Researcher: The target is a pyridoxamine 5'-phosphate oxidase family protein from Hyphomicrobiales.

Target sequence: MIVRTLSTLECTTVLTMNRLAHLACSQGGQPYIVTINYAYADSHLYAFSLLGKKIEWLRANPLVCVQIHEPAQGRGWRSVVVDGHYEELSNRVGYEAAERHACLLLSRHFDWWEPGGLKPDMPPISDHSPPHVFYRILVEQVSGREARE

Starting minibinder: DNMYRFKISVGDYKFYVFAVIEHEDDDDDDDDKVILNSLMLALKTLDDGEERWLGIFPFQEEILEDEFSEERVLELIEKVAEEIAEELDKEQ

Folding the sequences together gives this model.
Amino acid sequence: MIVRTLSTLECTTVLTMNRLAHLACSQGGQPYIVTINYAYADSHLYAFSLLGKKIEWLRANPLVCVQIHEPAQGRGWRSVVVDGHYEELSNRVGYEAAERHACLLLSRHFDWWEPGGLKPDMPPISDHSPPHVFYRILVEQVSGREARE
Amino acid sequence: DNMYRFKISVGDYKFYVFAVIEHEDDDDDDDDKVILNSLMLALKTLDDGEERWLGIFPFQEEILEDEFSEERVLELIEKVAEEIAEELDKEQ
């Protein structure tokens, strides 16, 4: 097994070619990790979520770490880690175009149609809150490694 | 150029739908098309009145430019919601 560091271009390729990521957020030093579906464009990971623990924590602390794992032949793999920050797009003045872009990117069909493809948390439902949010993560730093046999 | 937003009810299911329109021009054919890019968020009302979120269903549809209207978009979305509700009923 030979392990090497990925170039920035190789990291960006991994971000572009994948749709599942592990999002790490934190509150008060406590980490919380969930799987998300995303679409990558222009140094951002675009995503959609129901309201719940993840969004509450992201609103309180927008600093995130995101990991993408790409399996390869045999025991091979690529792994990309993103340091970034959360930016909410729904119900914000001046973010209407970014929200539309998120919807467009996430809805584009290239090989995914699946019931429950995004499995939201069970959020509290409130008469005065939207049940959902489009968001993005600005990619501030990216690093990656590859393992080949 | 705004995102369309619909709420659709089918039996005990509700769908929140977010849809964005892309116009295809620059084709030499007279068959100019509009692409409807949608995310459909589904929930179900349980017997005790609690609501359970089921998932998000992306889909795309093509509409001929000369058939495009908000009414036609809503008709397509309602049809897709009925199909998804039927599939969800099979899975219990």
């Amino acid at each position: 097994m030979i392990v090497r560091t990925l170039s920035t271009l190789e990291c960006t390729t991994v971000l572009t070619m994948n749709r599942l990521a592990h999002l790490a957020c934190s509150q008060g030093g406590q980490p919380y990790i969930v799987t998300i579906n995303y679409a990558y464009a222009d140094s951002h990971l675009y995503a959609f979520s129901l309201l719940g623990k993840k969004i509450e924590w992201l609103r309180a602390n927008p600093l995130v770490c995101v990991q993408i794992h790409e399996p390869a032949q045999g025991r091979g793999w690529r792994s990309v880690v993103v340091d970034g920050h959360y930016e909410e797009l729904s119900n914000r003045v001046g973010y209407e175009a970014a929200e539309r872009h998120a919807c467009l990117l996430l809805s584009r069909h290239f090989d995914w149609w699946e019931p429950g493809g995004l499995k939201p948390d069970m959020p509290p439902i409130s008469d005065h809150s939207p049940p959902h949010v489009f968001y993005r993560i600005l990619v501030e730093q990216v690093s990656g490694r590859e393992a080949r046999e | 150029d705004n995102m369309y937003r619909f709420k659709i009810s089918v039996g005990d299911y509700k769908f929140y739908v977010f849809a964005v329109i892309e116009h295809e021009d620059d084709d030499d054919d007279d068959d100019d098309k509009v692409i409807l890019n949608s995310l459909m968020l589904a929930l179900k009302t349980l017997d005790d009145g609690e609501e359970r979120w089921l998932g998000i269903f992306p889909f795309q549809e093509e509409i001929l430019e000369d058939e495009f209207s908000e009414e036609r978009v809503l008709e397509l979305i309602e049809k897709v919601a009925e199909e998804i509700a039927e599939e969800l009923d099979k899975e219990q």

Modeller: All structures and binding outcomes here are predictions from modelled interfaces, not measurements.

Researcher: What does Leu39→Val do in the binder's third strand?

Modeller: Predicted binding is far weaker. Leu39 rests against the target's Cys103, Leu106, Ser107 and Phe134, while the variant has no reliable placement. Valine is also hydrophobic, but may be too short to fill that space. The starting sequence remains the working design.

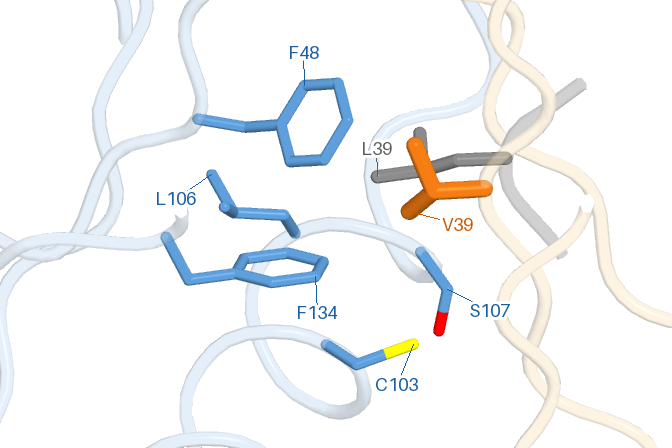
Leu39→Val near target Cys103, Leu106 and Phe134, with the old side chain gray, the new one orange and target residues blue. Only one of the repeated predictions is pictured each time, with dashes for its possible hydrogen bonds; a bond that most other predictions lack is treated as absent in the text.

Researcher: What about Phe18→Asn + Gln60→Leu?

Modeller: Predicted binding is essentially unchanged, so neither edit is kept. Phe18 contacts the target's Phe48, His132 and Phe134. Asparagine loses Phe48 but keeps Phe134 and hydrogen-bonds to His132, while the binder's Leu39 picks up Phe48. Position 60 trades target Arg108 for Phe110. Gains and losses may cancel.

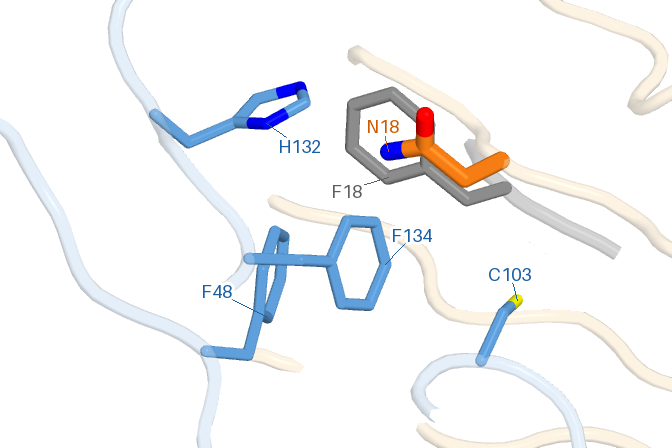
Phe18→Asn near target Phe48, His132 and Phe134.

Researcher: And Glu22→Phe, in the second strand?

Modeller: It is predicted to destabilize the complex greatly, leaving the binder's position uncertain. Glu22 touches the target's Leu104 and forms a salt bridge with its Arg108. A neutral ring cannot replace that charge pairing, which probably contributes to the loss.

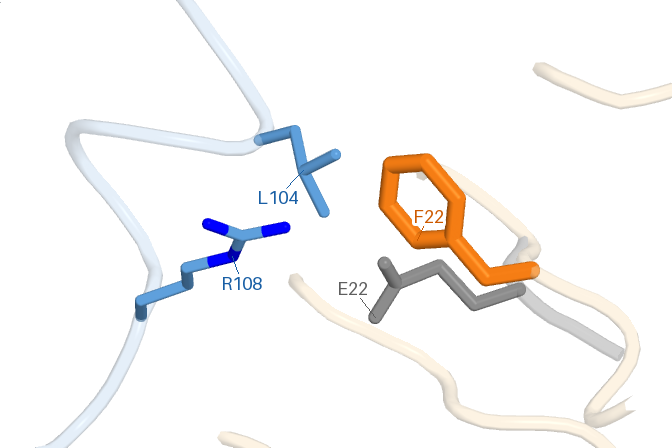
Glu22→Phe, overlaid on the earlier pose, beside target Leu104 and Arg108.

Researcher: How does Trp53→Tyr + Gln60→Arg fare in the fourth strand?

Modeller: Predicted binding stays about level, and the pair is set aside. Tyrosine keeps tryptophan's contact with target Leu50 but loses Ile125. Arg60 finds no lasting partner, whereas glutamine touches target Arg108. Either edit could be masking the other's effect.

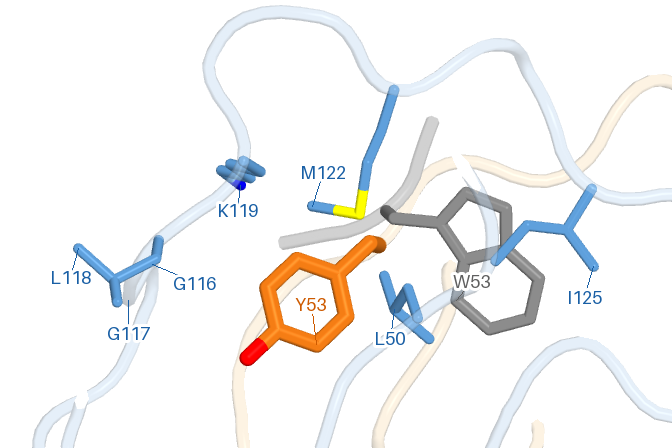
Trp53→Tyr near target Leu50, Met122 and Ile125.

Researcher: What happens with Glu51→Leu + Glu87→Phe?

Modeller: The pair is predicted to stabilize the complex, and both edits enter the working design. In the fourth strand, Glu51 only grazes the target's Ile125, while leucine settles against it. In the binder's helix, Glu87 has no consistent partner, while phenylalanine meets the target's Trp112 and Trp113. Both put nonpolar side chains against nonpolar loop residues, a plausible benefit, though their separate shares are unknown.

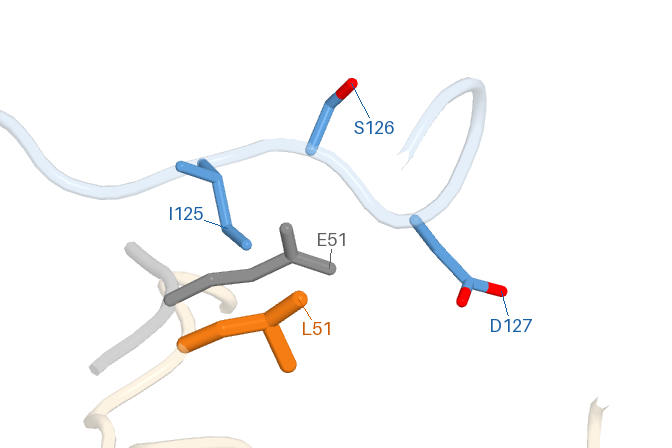
Glu51→Leu beside target Ile125, Ser126 and Asp127.

Researcher: What of Asp1→Val + Met3→Ser, at the binder's N-terminus?

Modeller: Predicted binding is weaker. Position 1 makes no persistent contact either way. Met3 lies against the target's helical Glu99 and Cys103, but the small serine touches Arg100 instead. The binder's Phe18 also shifts from target Phe48 and His132 toward Glu99 and Arg100, and binder Ile21 loses a backbone hydrogen bond to Arg100. This rearrangement may outweigh the new contacts.

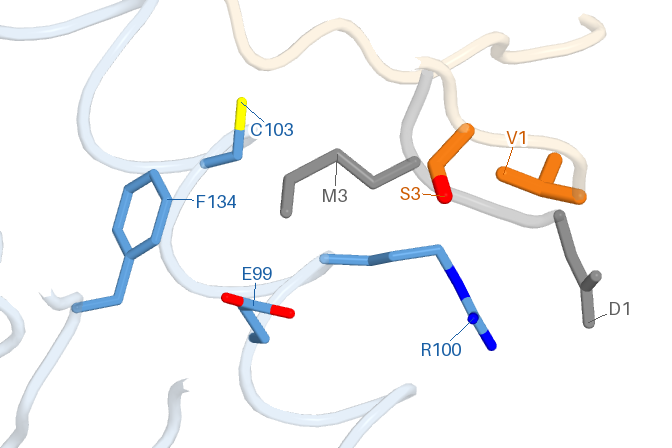
Met3→Ser and Asp1→Val, with target Glu99, Arg100, Cys103 and Phe134.

Researcher: Suppose the edits are Leu41→Glu + Phe87→Ile?

Modeller: Predicted binding becomes much weaker, with no dependable model of the complex. Leu41, in the third strand, touches the target's Phe48 and Leu50, an oily surface poorly suited to a charge. Isoleucine also removes the ring that meets target Trp112 and Trp113. Either could be responsible.

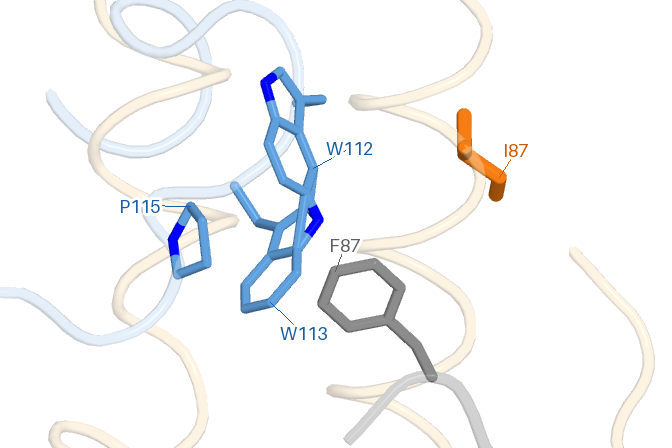
Phe87→Ile, overlaid on the earlier pose, near target Trp112, Trp113 and Pro115.

Researcher: What does Val20→Met do?

Modeller: This edit is predicted to destabilize the complex severely. Val20, in the second strand, nestles against Arg100, Cys103 and Leu104 on the target's helix. The variant cannot be placed with confidence, perhaps because the longer side chain has no room.

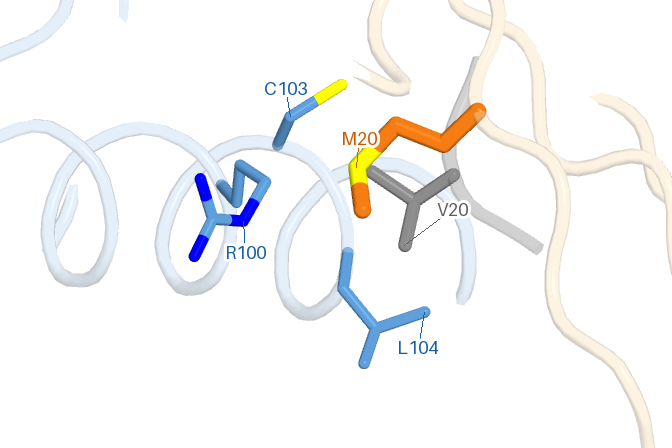
Val20→Met near target Arg100, Cys103 and Leu104.

Researcher: And Pro58→Leu + Phe87→Gln?

Modeller: Predicted binding is far weaker, and the binding arrangement is unresolved. Pro58, in the fourth strand, fits against the target's Ser107, Phe110 and Trp112. Leucine changes both shape and backbone freedom there, while glutamine replaces the ring beside the target's tryptophans with a polar group. Their effects cannot be separated.

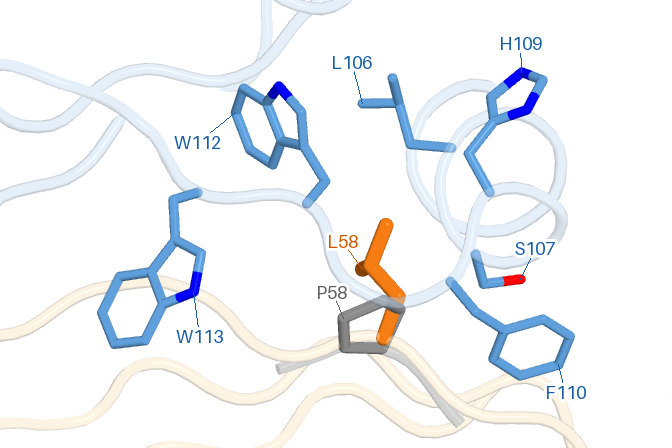
Pro58→Leu near target Ser107, Phe110 and Trp112.

Researcher: How about Leu41→Glu + Phe87→Leu?

Modeller: These edits are predicted to destabilize the complex sharply, with no trustworthy placement. Pairing Glu41 with leucine instead of isoleucine brings no rescue. A charge beside target Phe48 and Leu50 is a likely culprit, but both trials also remove the binder's Phe87.

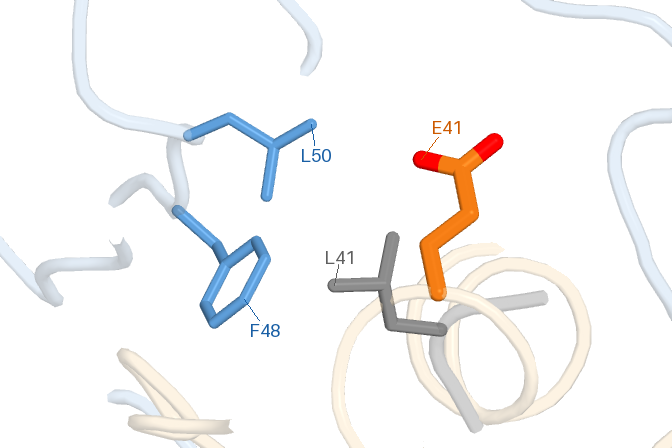
Leu41→Glu, overlaid on the earlier pose, beside target Phe48 and Leu50.

Researcher: What comes of Asp1→Glu + Leu39→Trp?

Modeller: Much weaker predicted binding, and an uncertain complex. Asp1 has no regular partner, so suspicion falls on tryptophan crowding the space by target Cys103, Leu106, Ser107 and Phe134. Together with the valine result, this suggests that position 39 needs a close match in size.

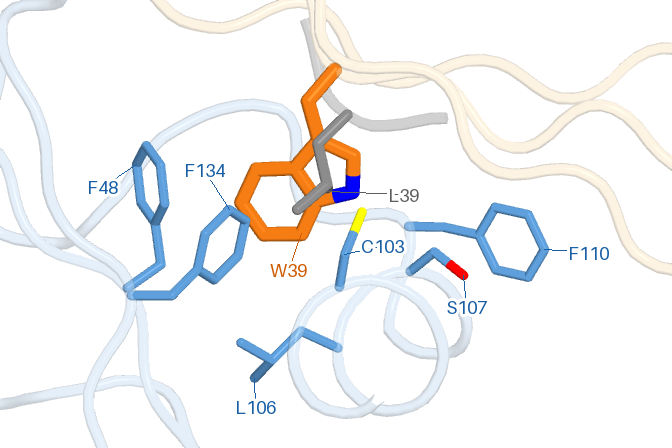
Leu39→Trp near target Cys103, Leu106, Ser107 and Phe134.

Researcher: What about Leu41→Tyr + Phe57→Tyr?

Modeller: The pair is predicted to destabilize the complex heavily, and no clear binding geometry emerges. Leu41 contacts target Phe48 and Leu50, and Phe57 contacts target Trp113. Each edit brings a hydroxyl to a largely nonpolar contact, and position 41 gains bulk too. Any of these might be costly.

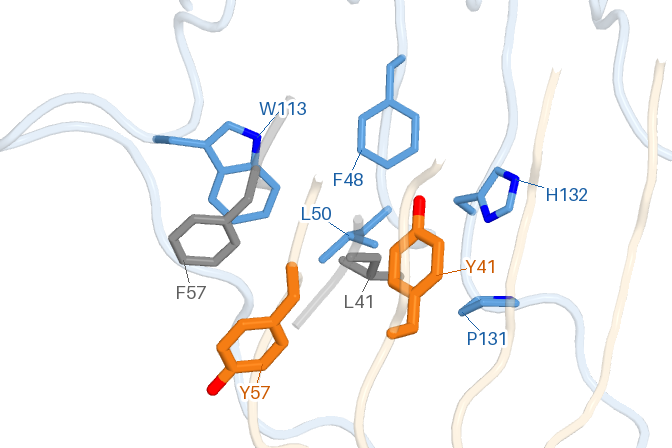
Leu41→Tyr and Phe57→Tyr near target Phe48, Leu50 and Trp113.

Researcher: And Val20→Tyr + Gln60→Glu?

Modeller: Predicted binding is far weaker, without a credible placement. Tyrosine, like methionine, may be too large where Val20 meets the target's helix. Glu60 could in principle pair with target Arg108, which glutamine touches, but this trial cannot show its own effect.

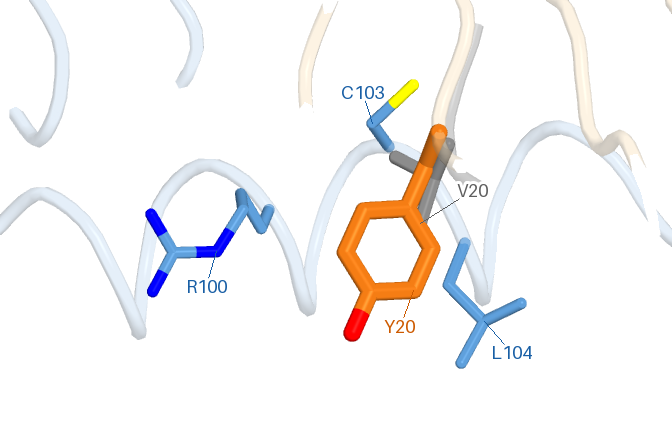
Val20→Tyr near target Arg100, Cys103 and Leu104.

Researcher: How does Leu41→Phe + Trp53→Glu turn out?

Modeller: It is predicted to destabilize the complex. Phe41 retains target Phe48 and Leu50, and Glu53 still touches Leu50, though now with a charged side chain. Elsewhere, the binder loses Lys14's salt bridge with target Asp127, Ile21's backbone hydrogen bond to Arg100, and Leu43's contact with Ile125. The cost may lie in that wider loosening.

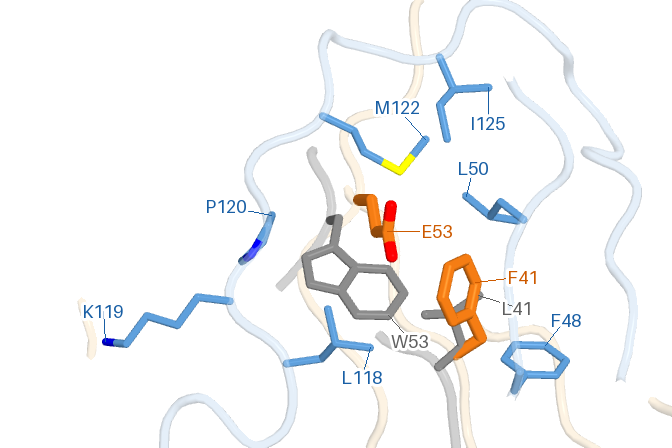
Trp53→Glu and Leu41→Phe near target Phe48, Leu50 and Ile125.

Researcher: What do Leu43→Phe + Ile56→Leu do?

Modeller: Predicted binding is stronger, so both join the working design. In the third strand, Leu43 touches target Ile125, while phenylalanine reaches Leu50 and Pro130, and the binder's Leu41 gives up Leu50. Ile56 rests on target Phe48, whereas leucine only brushes Phe48 and Trp113. The new ring may cover the nonpolar surface better, but neither edit is tested alone.

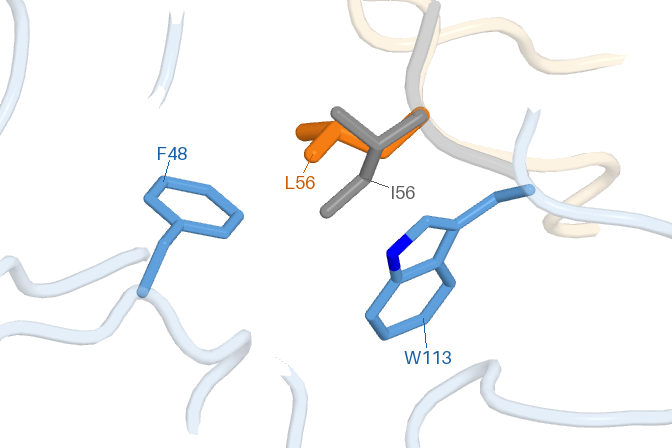
Ile56→Leu beside target Phe48 and Trp113.

Researcher: What follows from Leu56→Tyr + Phe59→Tyr?

Modeller: Predicted binding is much weaker. Tyr56 contacts the target's Phe48 and Glu114, with a backbone hydrogen bond to the latter, while position 59 skims target Ser107 before and after. However, the binder shifts, and its Trp53 loses target Pro120. The local gains do not explain the result, though the shift might.

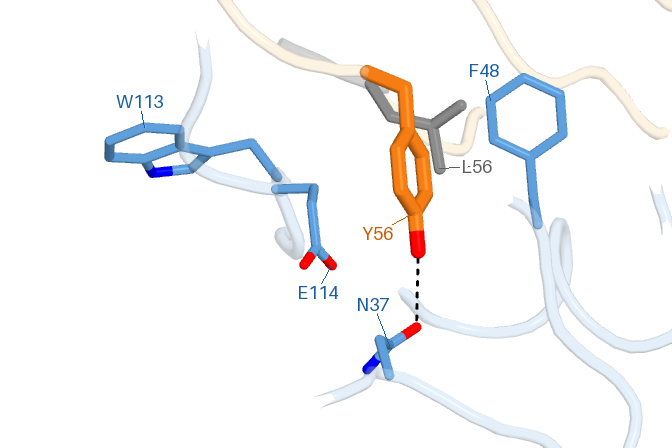
Leu56→Tyr near target Phe48, Trp113 and Glu114.

Researcher: And Trp53→Tyr on its own?

Modeller: It is predicted to stabilize the complex and is carried into the working design. Tryptophan touches the target's Leu50, Lys119 and Pro120. Tyrosine keeps Leu50 and Lys119 and exchanges Pro120 for Gly116 and Met122, while the binder's Leu56 gains a backbone hydrogen bond with target Glu114. The smaller ring may let this loop sit closer. The earlier, neutral trial included Arg60 and lacked the edits kept since, so context may matter.

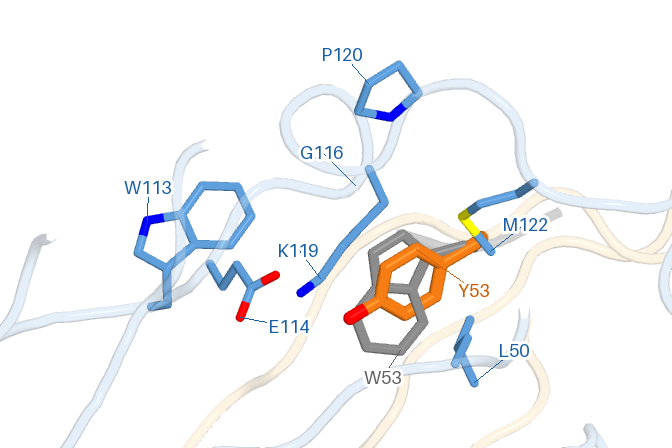
Trp53→Tyr near target Leu50, Gly116, Lys119 and Met122.

Researcher: Which design is best overall?

Modeller: The one carrying Leu43→Phe + Glu51→Leu + Trp53→Tyr + Ile56→Leu + Glu87→Phe. Its predicted binding is far stronger than the starting design's, and its interface is modelled with confidence.

Its sequence is: DNMYRFKISVGDYKFYVFAVIEHEDDDDDDDDKVILNSLMLAFKTLDDGELRYLGLFPFQEEILEDEFSEERVLELIEKVAEEIAEFLDKEQ

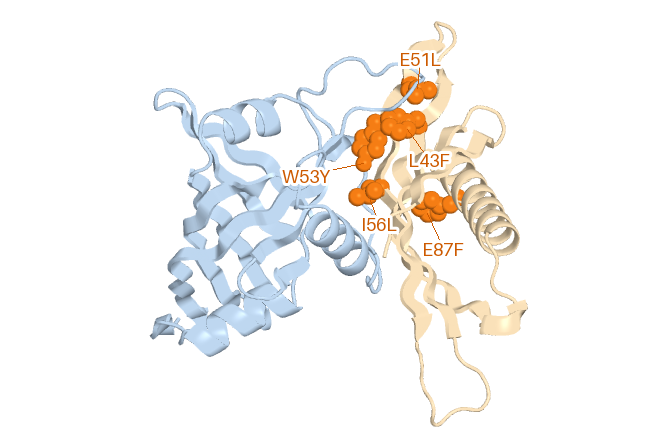
The final complex, with the target pale blue, the binder pale orange and side chains that differ from the start as orange spheres.

Researcher: What does this target want from a binder?

Modeller: The predictions favor a closely fitted, mostly hydrophobic sheet. Against the target's helix, they favor compact Val20, medium-sized Leu39 and probably Met3, with Glu22 pairing with target Arg108. Around the target's Phe48, Leu50, Ile125 and Pro130, they favor nonpolar Leu41, Phe43, Leu51 and Leu56, although these are supported only by combined edits.

Along the target loop from Trp112 to Met122, the favored binder has Tyr53, Phe57, Pro58 and Phe87, with backbone hydrogen bonds from Leu54 and Leu56 to target Gly116 and Glu114. Binder positions 18 and 60 appear more tolerant.

The predictions argue against enlarging position 20, resizing position 39 or replacing Glu22's charge with a ring. More tentatively, they disfavor glutamate at 41 or 53, tyrosine at 41 or 56, and removing the rings at 58 and 87.